# Nanobody variants against FAD assembly factor SdhE

Target, SdhE from Hyphomicrobiales: MTSSQANLETARKRLTWRASHRGTRELDLVVGGFVRARATAMTVGEIAELEELLELPDDLLQAWLTKSAAVPPEQDSALLQDLLSYRP

Starting nanobody, numbered sequentially along the chain: EVQLVESGGGLVQPGGSLRLSCAASGRTFDIDFYGWFRQAPGKGRELVASIEADDDDTYYPDSVEGRFTISRDNAKRMVYLQMNSLRAEDTAVYYCAAVRIDGLVIEEEYWGQGTQVTVSS

Here is the predicted structure of the unmutated complex.
């Protein structure tokens, strides 16, 4: 259809690379694994949303993952809940 | 095998600029991306710029968009990061990296030794 599919494959590869380098082993496994498992089926919007989530501090994402902090309603999304529930 | 060597780090005041360089050598024909990651103390490495090896398409996260520019000189096998409008939170060790990704699997990944960038008033 468009060059968007070539750009989408590139974006998926880039997301995989970025997601594999987080600040803790738990984040590497969950975030990297989530991307590897789900990126082929993600829309352009979901990829963009996940890239924004990866800009958040790793200690915040870790706190959400371990449930030592609650996700504020304004940051909660279906994609974030899918990520936080992912088991590698 | 790919070898990467960074240079250009240093101390700079907020609002200042630095240009990092990365010399690439070895077998580079299969590389998908070159990129710059940074790592602040106690943090993980975060991607701050990438460039697709085949068509020079670039990517930046929101935290550096508009301030950082990645570029390449293929004849010299160099990768550059121009950093403008630097802020204290940009303080980190910056690493040049190269990756080959097949499907969604990192097949080969190469890193330089890192170069320190310190932004301090």

All structures and binding changes here are computational predictions that no measurement has confirmed.

## Variant 1

Q: Nanobody F33, in CDR1, rests against T10, K13, R14 and W17 of a target helix. What does F33Y do?

A: It is expected to reduce affinity greatly, and no reliable binding pose emerges. Tyrosine adds only a hydroxyl, so the site may lack room for it or a partner to offset its burial.

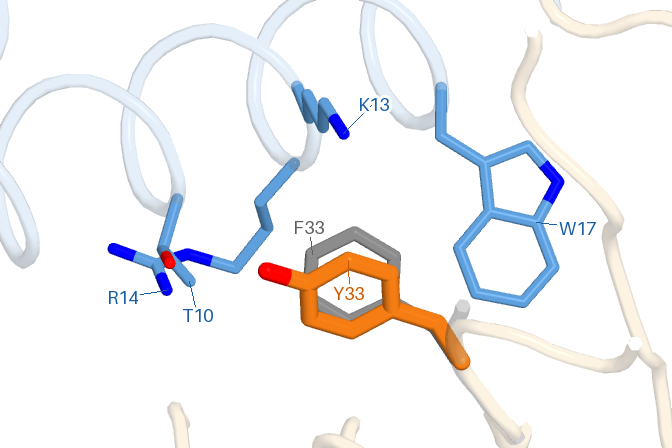
F33Y overlaid on the parent pose near target T10, K13, R14 and W17, with the old side chain gray, the new one orange and target residues blue. Each close-up shows one of several predicted models, with close polar atoms joined by dashes; the text follows the consensus of the predictions, so the two can differ.

## Variant 2

Q: Nanobody G35 grazes target W17, S50 in CDR2 grazes target R14 and W17, and I101 in CDR3 leans on target K13. How does G35E+S50T+I101A fare?

A: A large reduction in affinity is expected, with no dependable pose. A charge beside the indole or lost packing on K13 could be responsible, but the mutations cannot be separated.

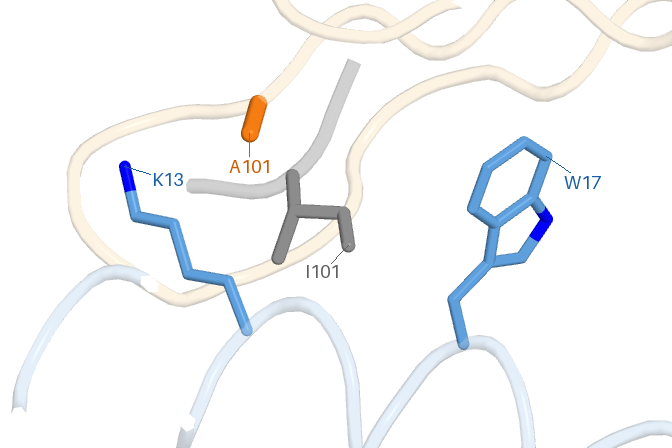
I101A overlaid on the parent pose, with target K13 and W17.

## Variant 3

Q: In CDR3, V99 contacts target W17 and I101 contacts target K13. What follows from V99F+I101R?

A: The pair is expected to reduce affinity sharply, and the model cannot settle on a complex. Phenylalanine may crowd W17, while arginine would bring positive charge close to K13.

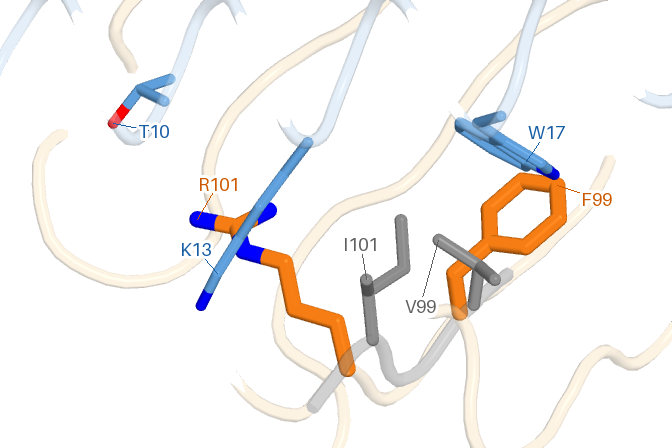
I101R and V99F overlaid on the parent pose, with target T10, K13 and W17.

## Variant 4

Q: Nanobody F33 covers target T10, K13, R14 and W17. What is the effect of F33N?

A: Affinity is expected to fall steeply, and the pose becomes uncertain. A small polar amide probably cannot replace a ring lying against tryptophan and the aliphatic stems of lysine and arginine.

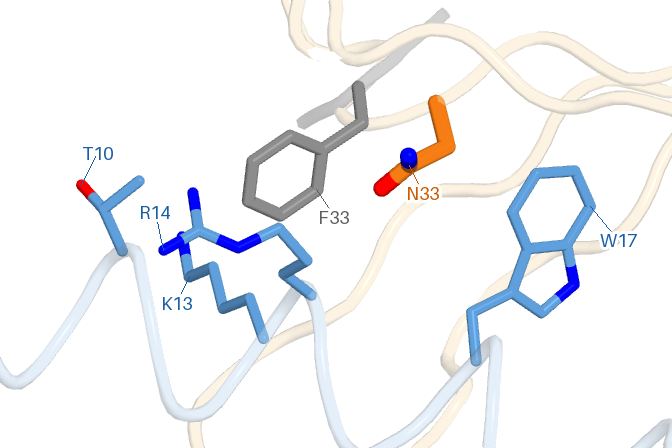
F33N with target T10, K13, R14 and W17.

## Variant 5

Q: Nanobody G35 and G103 lightly touch target W17 and K13, respectively, while E52 in CDR2 contacts and hydrogen-bonds to target T10. What about G35R+E52V+G103E?

A: This variant is expected to reduce affinity greatly and yields no credible pose. Valine cannot make the side-chain hydrogen bond, and two flexible glycines become large charged residues; any of these changes might matter.

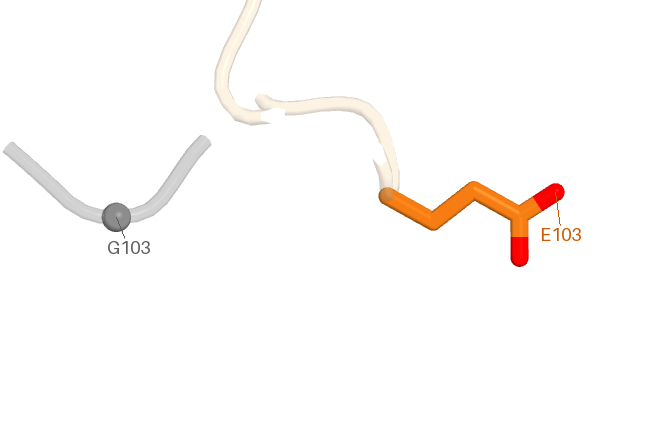
G103E overlaid on the parent pose, with no target residue near enough to draw.

## Variant 6

Q: Nanobody Y34 in CDR1 skims target W17, and L104 in CDR3 lies against target R12. How does Y34I+L104Y compare?

A: It is expected to enhance affinity and becomes the parent sequence. Y104 hydrogen-bonds to target E9 and spreads across E9, R12, K13, A39 and T40. I34 still only skims W17, which framework L47 now contacts. The broader reach at 104 is a plausible cause, though I34 may contribute.

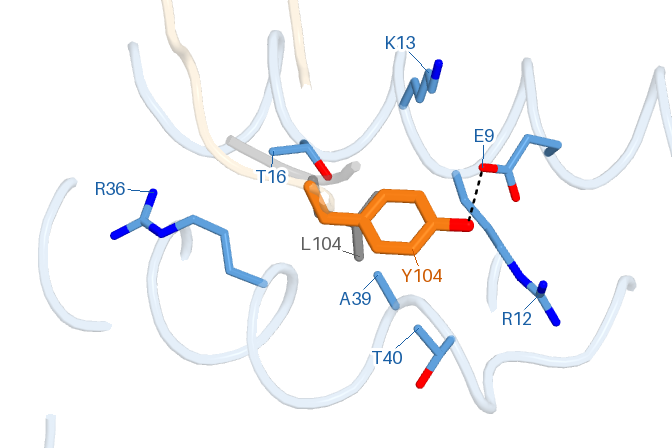
L104Y with target E9, R12, K13, A39 and T40.

## Variant 7

Q: Nanobody V99 sits against target W17. What does V99Y do to the new parent sequence?

A: On its own, it is expected to reduce affinity severely, leaving no trustworthy pose. Together with variant 3, this suggests that an aromatic ring at 99 is too bulky beside W17.

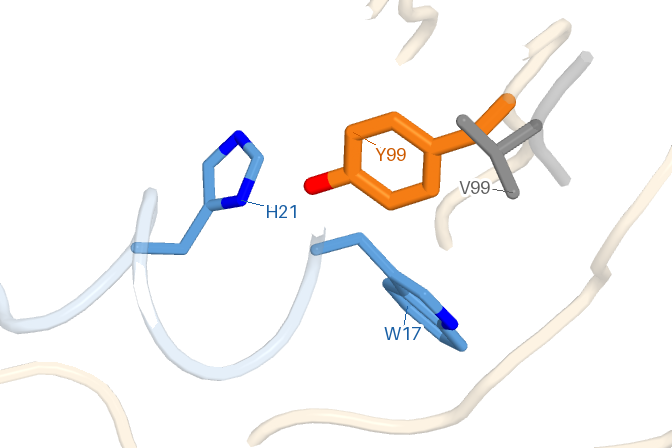
V99Y with target W17 and H21.

## Variant 8

Q: Nanobody G35 grazes target W17, V99 presses on it, and Y104 spans target E9, R12, K13, A39 and T40. How does G35W+V99I+Y104M fare?

A: Much reduced affinity is expected, and no clear binding mode is found. Two side chains grow around W17, possibly overfilling that space, while methionine lacks the hydroxyl that bonded to E9.

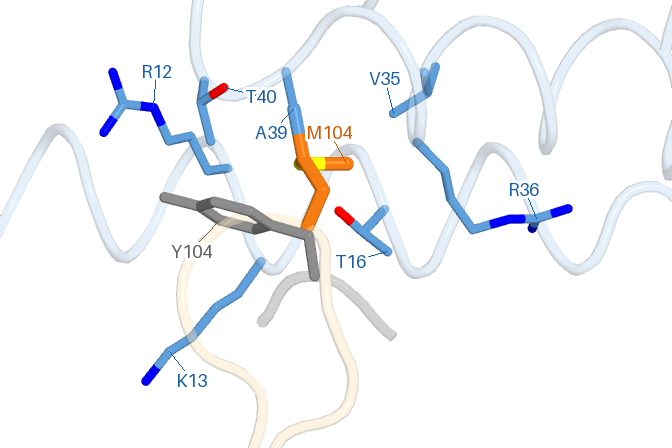
Y104M with target R12, K13, A39 and T40.

## Variant 9

Q: Nanobody Y104 hydrogen-bonds to target E9 and contacts its neighbors, whereas E107 in CDR3 has no stable target contact. What comes of Y104L+E107I?

A: The combination is expected to reduce affinity. L104 keeps target R12, A39 and T40 but loses E9 and K13, and I107 makes no lasting contact. The smaller footprint may explain the decline, although an indirect effect of I107 is possible.

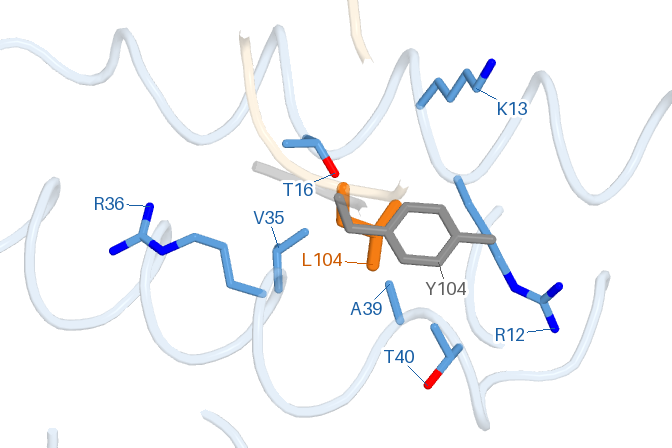
Y104L with target R12, K13, A39 and T40.

## Variant 10

Q: Nanobody V99 supports target W17, and Y104 bonds to target E9. What happens with V99G+Y104L?

A: Reduced affinity is expected. G99 hardly reaches W17, and L104 again gives up E9 and K13. Nanobody L47 loses its contact with W17, E109 its hydrogen bond to W17, and F37 its contact with target H21. Removing valine probably loosens the pocket around the indole, though its share is not isolated.

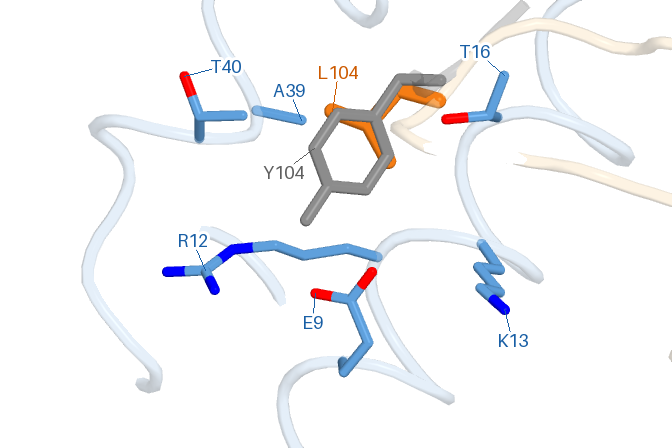
Y104L with target E9, R12, K13, A39 and T40.

## Variant 11

Q: Nanobody Y59 in CDR2 lies along target R14 and R18, hydrogen-bonding to the latter. A97 in CDR3 touches target W17, and Y104 bonds to target E9. What does Y59G+A97R+Y104F do?

A: It is expected to reduce affinity, and the pose shifts. R97 contacts W17 and hydrogen-bonds to target S20 and H21, while nanobody E52 gains a salt bridge to R14. However, G59 loses both arginines, and F104 meets target R12, V35 and A39 without bonding to E9. The new polar contacts apparently do not repay these losses.

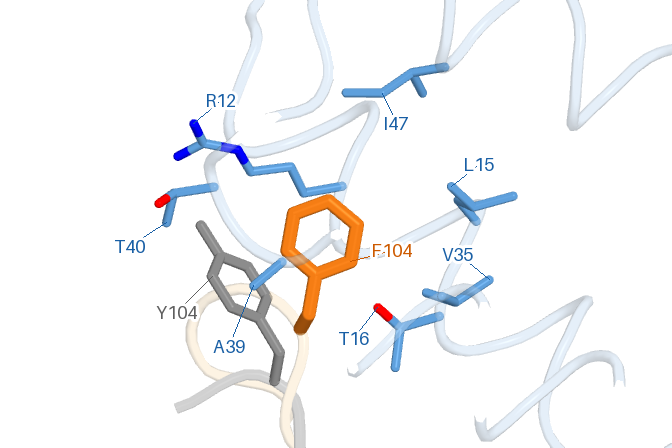
Y104F with target R12, V35, A39 and T40.

## Variant 12

Q: Nanobody I34 and G35 both only brush target W17. What is the effect of I34V+G35L?

A: Affinity is expected to stay about the same, so the parent sequence is kept. L35 and framework W111 now contact W17, while V34 has no stable contact. Nanobody L47, F33 and F37 let go of target W17, T10 and H21, respectively. Gains and losses seem to cancel, suggesting that 35 can accept a moderate hydrophobic side chain.

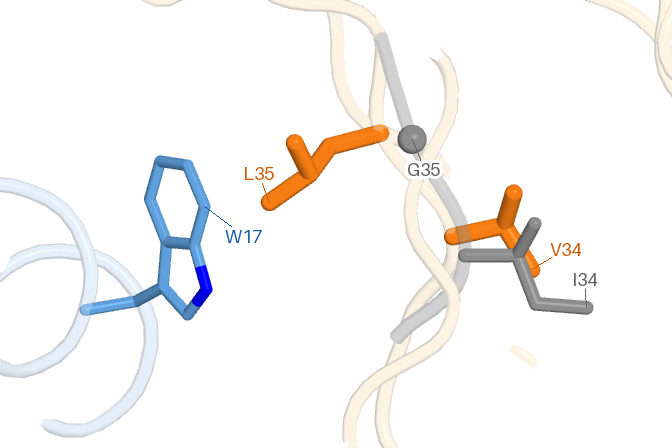
G35L and I34V with target W17.

## Variant 13

Q: Nanobody I34 brushes target W17, Y59 contacts target R14 and bonds to R18, and Y104 bonds to target E9. How does I34V+Y59W+Y104L fare?

A: Enhanced affinity is expected, making this the parent sequence. W59 lies against both arginines without the hydrogen bond, L104 contacts target R12, K13, A39 and T40, and V34 stays marginal. Nanobody D32 also packs closer to K13. Since Y104L appears in weaker variants and I34V in a neutral one, a broad indole against the arginines is the likeliest benefit, though it is not isolated.

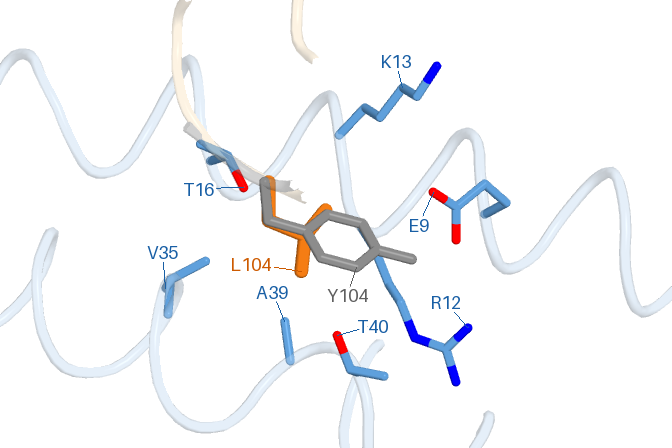
Y104L with target E9, R12, K13, A39 and T40.

## Variant 14

Q: Nanobody A97 touches target W17. What follows from A97F?

A: This mutation is expected to reduce affinity greatly. F97 contacts W17, as E109 and W111 of the nanobody now do, but F33 and L47 lose it and E109's hydrogen bond to it breaks. The larger side chain seems to displace the indole from its pocket.

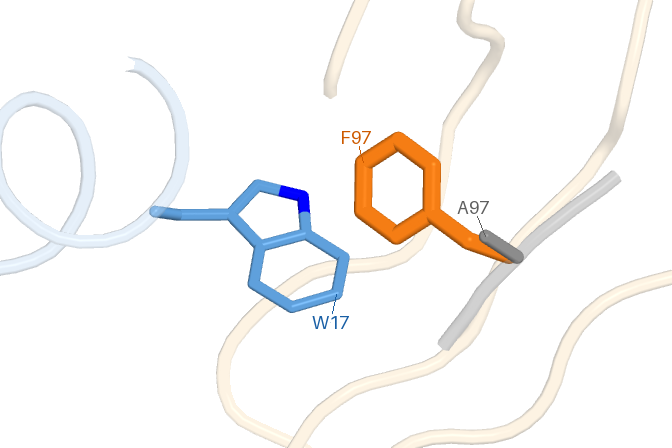
A97F with target W17.

## Variant 15

Q: Nanobody F33 still covers target T10, K13, R14 and W17. What about F33L?

A: Leucine is expected to reduce affinity. It retains K13, R14 and W17 but loses T10, and nanobody L104 slips off K13. Unlike tyrosine and asparagine earlier, it preserves a pose, suggesting that the site prefers a nonpolar residue and that phenylalanine fills it best.

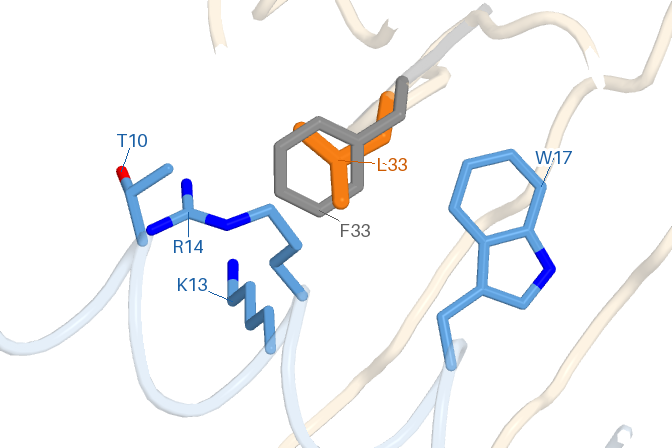
F33L with target T10, K13, R14 and W17.

## Variant 16

Q: Nanobody D32 in CDR1 forms a salt bridge with target K13, I101 also contacts K13, and A97 touches target W17. What does D32S+A97G+I101L do?

A: A reduction in affinity is expected. L101 contacts K13 and target T16, but S32 loses the salt bridge and G97 scarcely meets W17. Nanobody L47 and E109 also lose their links to W17. Both the missing charge pair and a looser pocket may contribute.

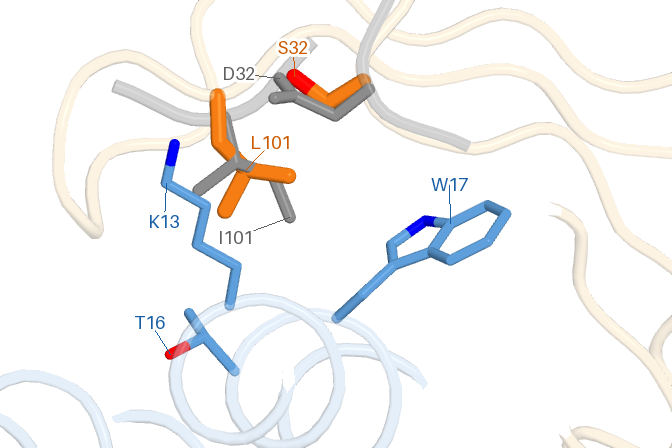
I101L and D32S with target K13, T16 and W17.

## Variant 17

Q: Nanobody W59 lies against target R14 and R18, while E108 in CDR3 makes no stable target contact. How does W59Y+E108D compare?

A: It is expected to reduce affinity substantially. Y59 contacts both arginines and restores the hydrogen bond to R18, and D108 remains uninvolved. Nanobody D32 and L47 lose packing against target K13 and R14, respectively. This fits a preference for tryptophan, but the contacts do not explain so large a drop, and D108 may share the blame.

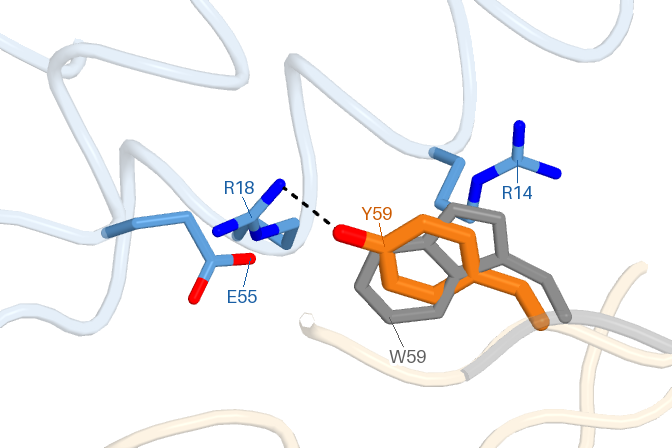
W59Y with target R14, R18 and E55.

## Variant 18

Q: Nanobody E52 rests on target T10 and hydrogen-bonds to it. What is the effect of E52D?

A: The mutation is expected to enhance affinity and is carried forward. D52 keeps the hydrogen bond without the packing, and framework P61 gains contact with target E55. The shorter acid may make the same bond at less cost in flexibility, though the contacts alone do not settle this.

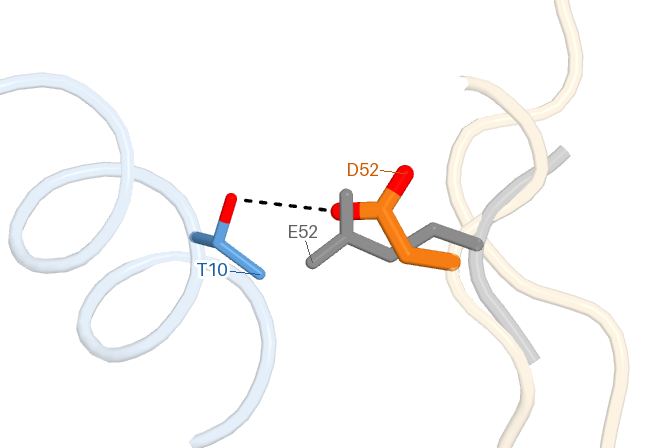
E52D with target T10.

## What the predictions favor

Variant 18 is the best overall. It differs from the start by Y34V+E52D+Y59W and is expected to enhance affinity greatly over it.

Final nanobody: EVQLVESGGGLVQPGGSLRLSCAASGRTFDIDFVGWFRQAPGKGRELVASIDADDDDTWYPDSVEGRFTISRDNAKRMVYLQMNSLRAEDTAVYYCAAVRIDGLVIEEEYWGQGTQVTVSS

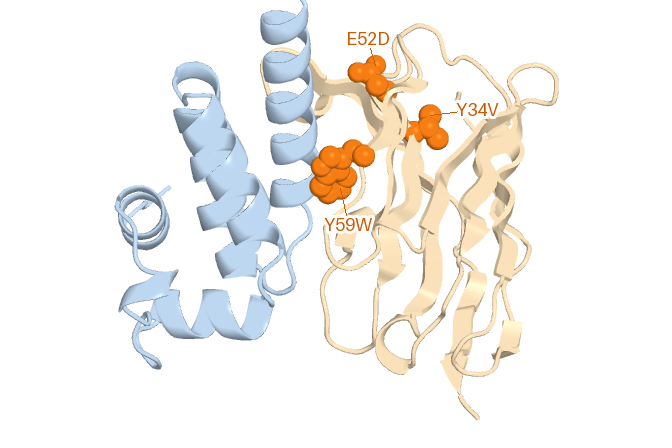
The final complex, with the target pale blue, the nanobody pale orange and the side chains that differ from the start as orange spheres.

The predictions favor a snug, mostly nonpolar pocket around target W17, built from nanobody F33, F37, L47, A97, V99 and I106, with E109 hydrogen-bonding to W17 and H21. Position 33 suits phenylalanine, while 97 and 99 suit small hydrophobic side chains.

Along the same target helix, they favor an acid at nanobody position 32 and an aliphatic residue at 101 for K13, a short acid at 52 for T10, and probably tryptophan at 59 for R14 and R18. Leucine or tyrosine at 104 can cover target R12 and A39.

The changes to avoid are polar groups at 33 and aromatic rings at 97 or 99. Glycine at 59, 97 or 99, and charged or very large residues at 35, also look unfavorable, though they appear only alongside other mutations.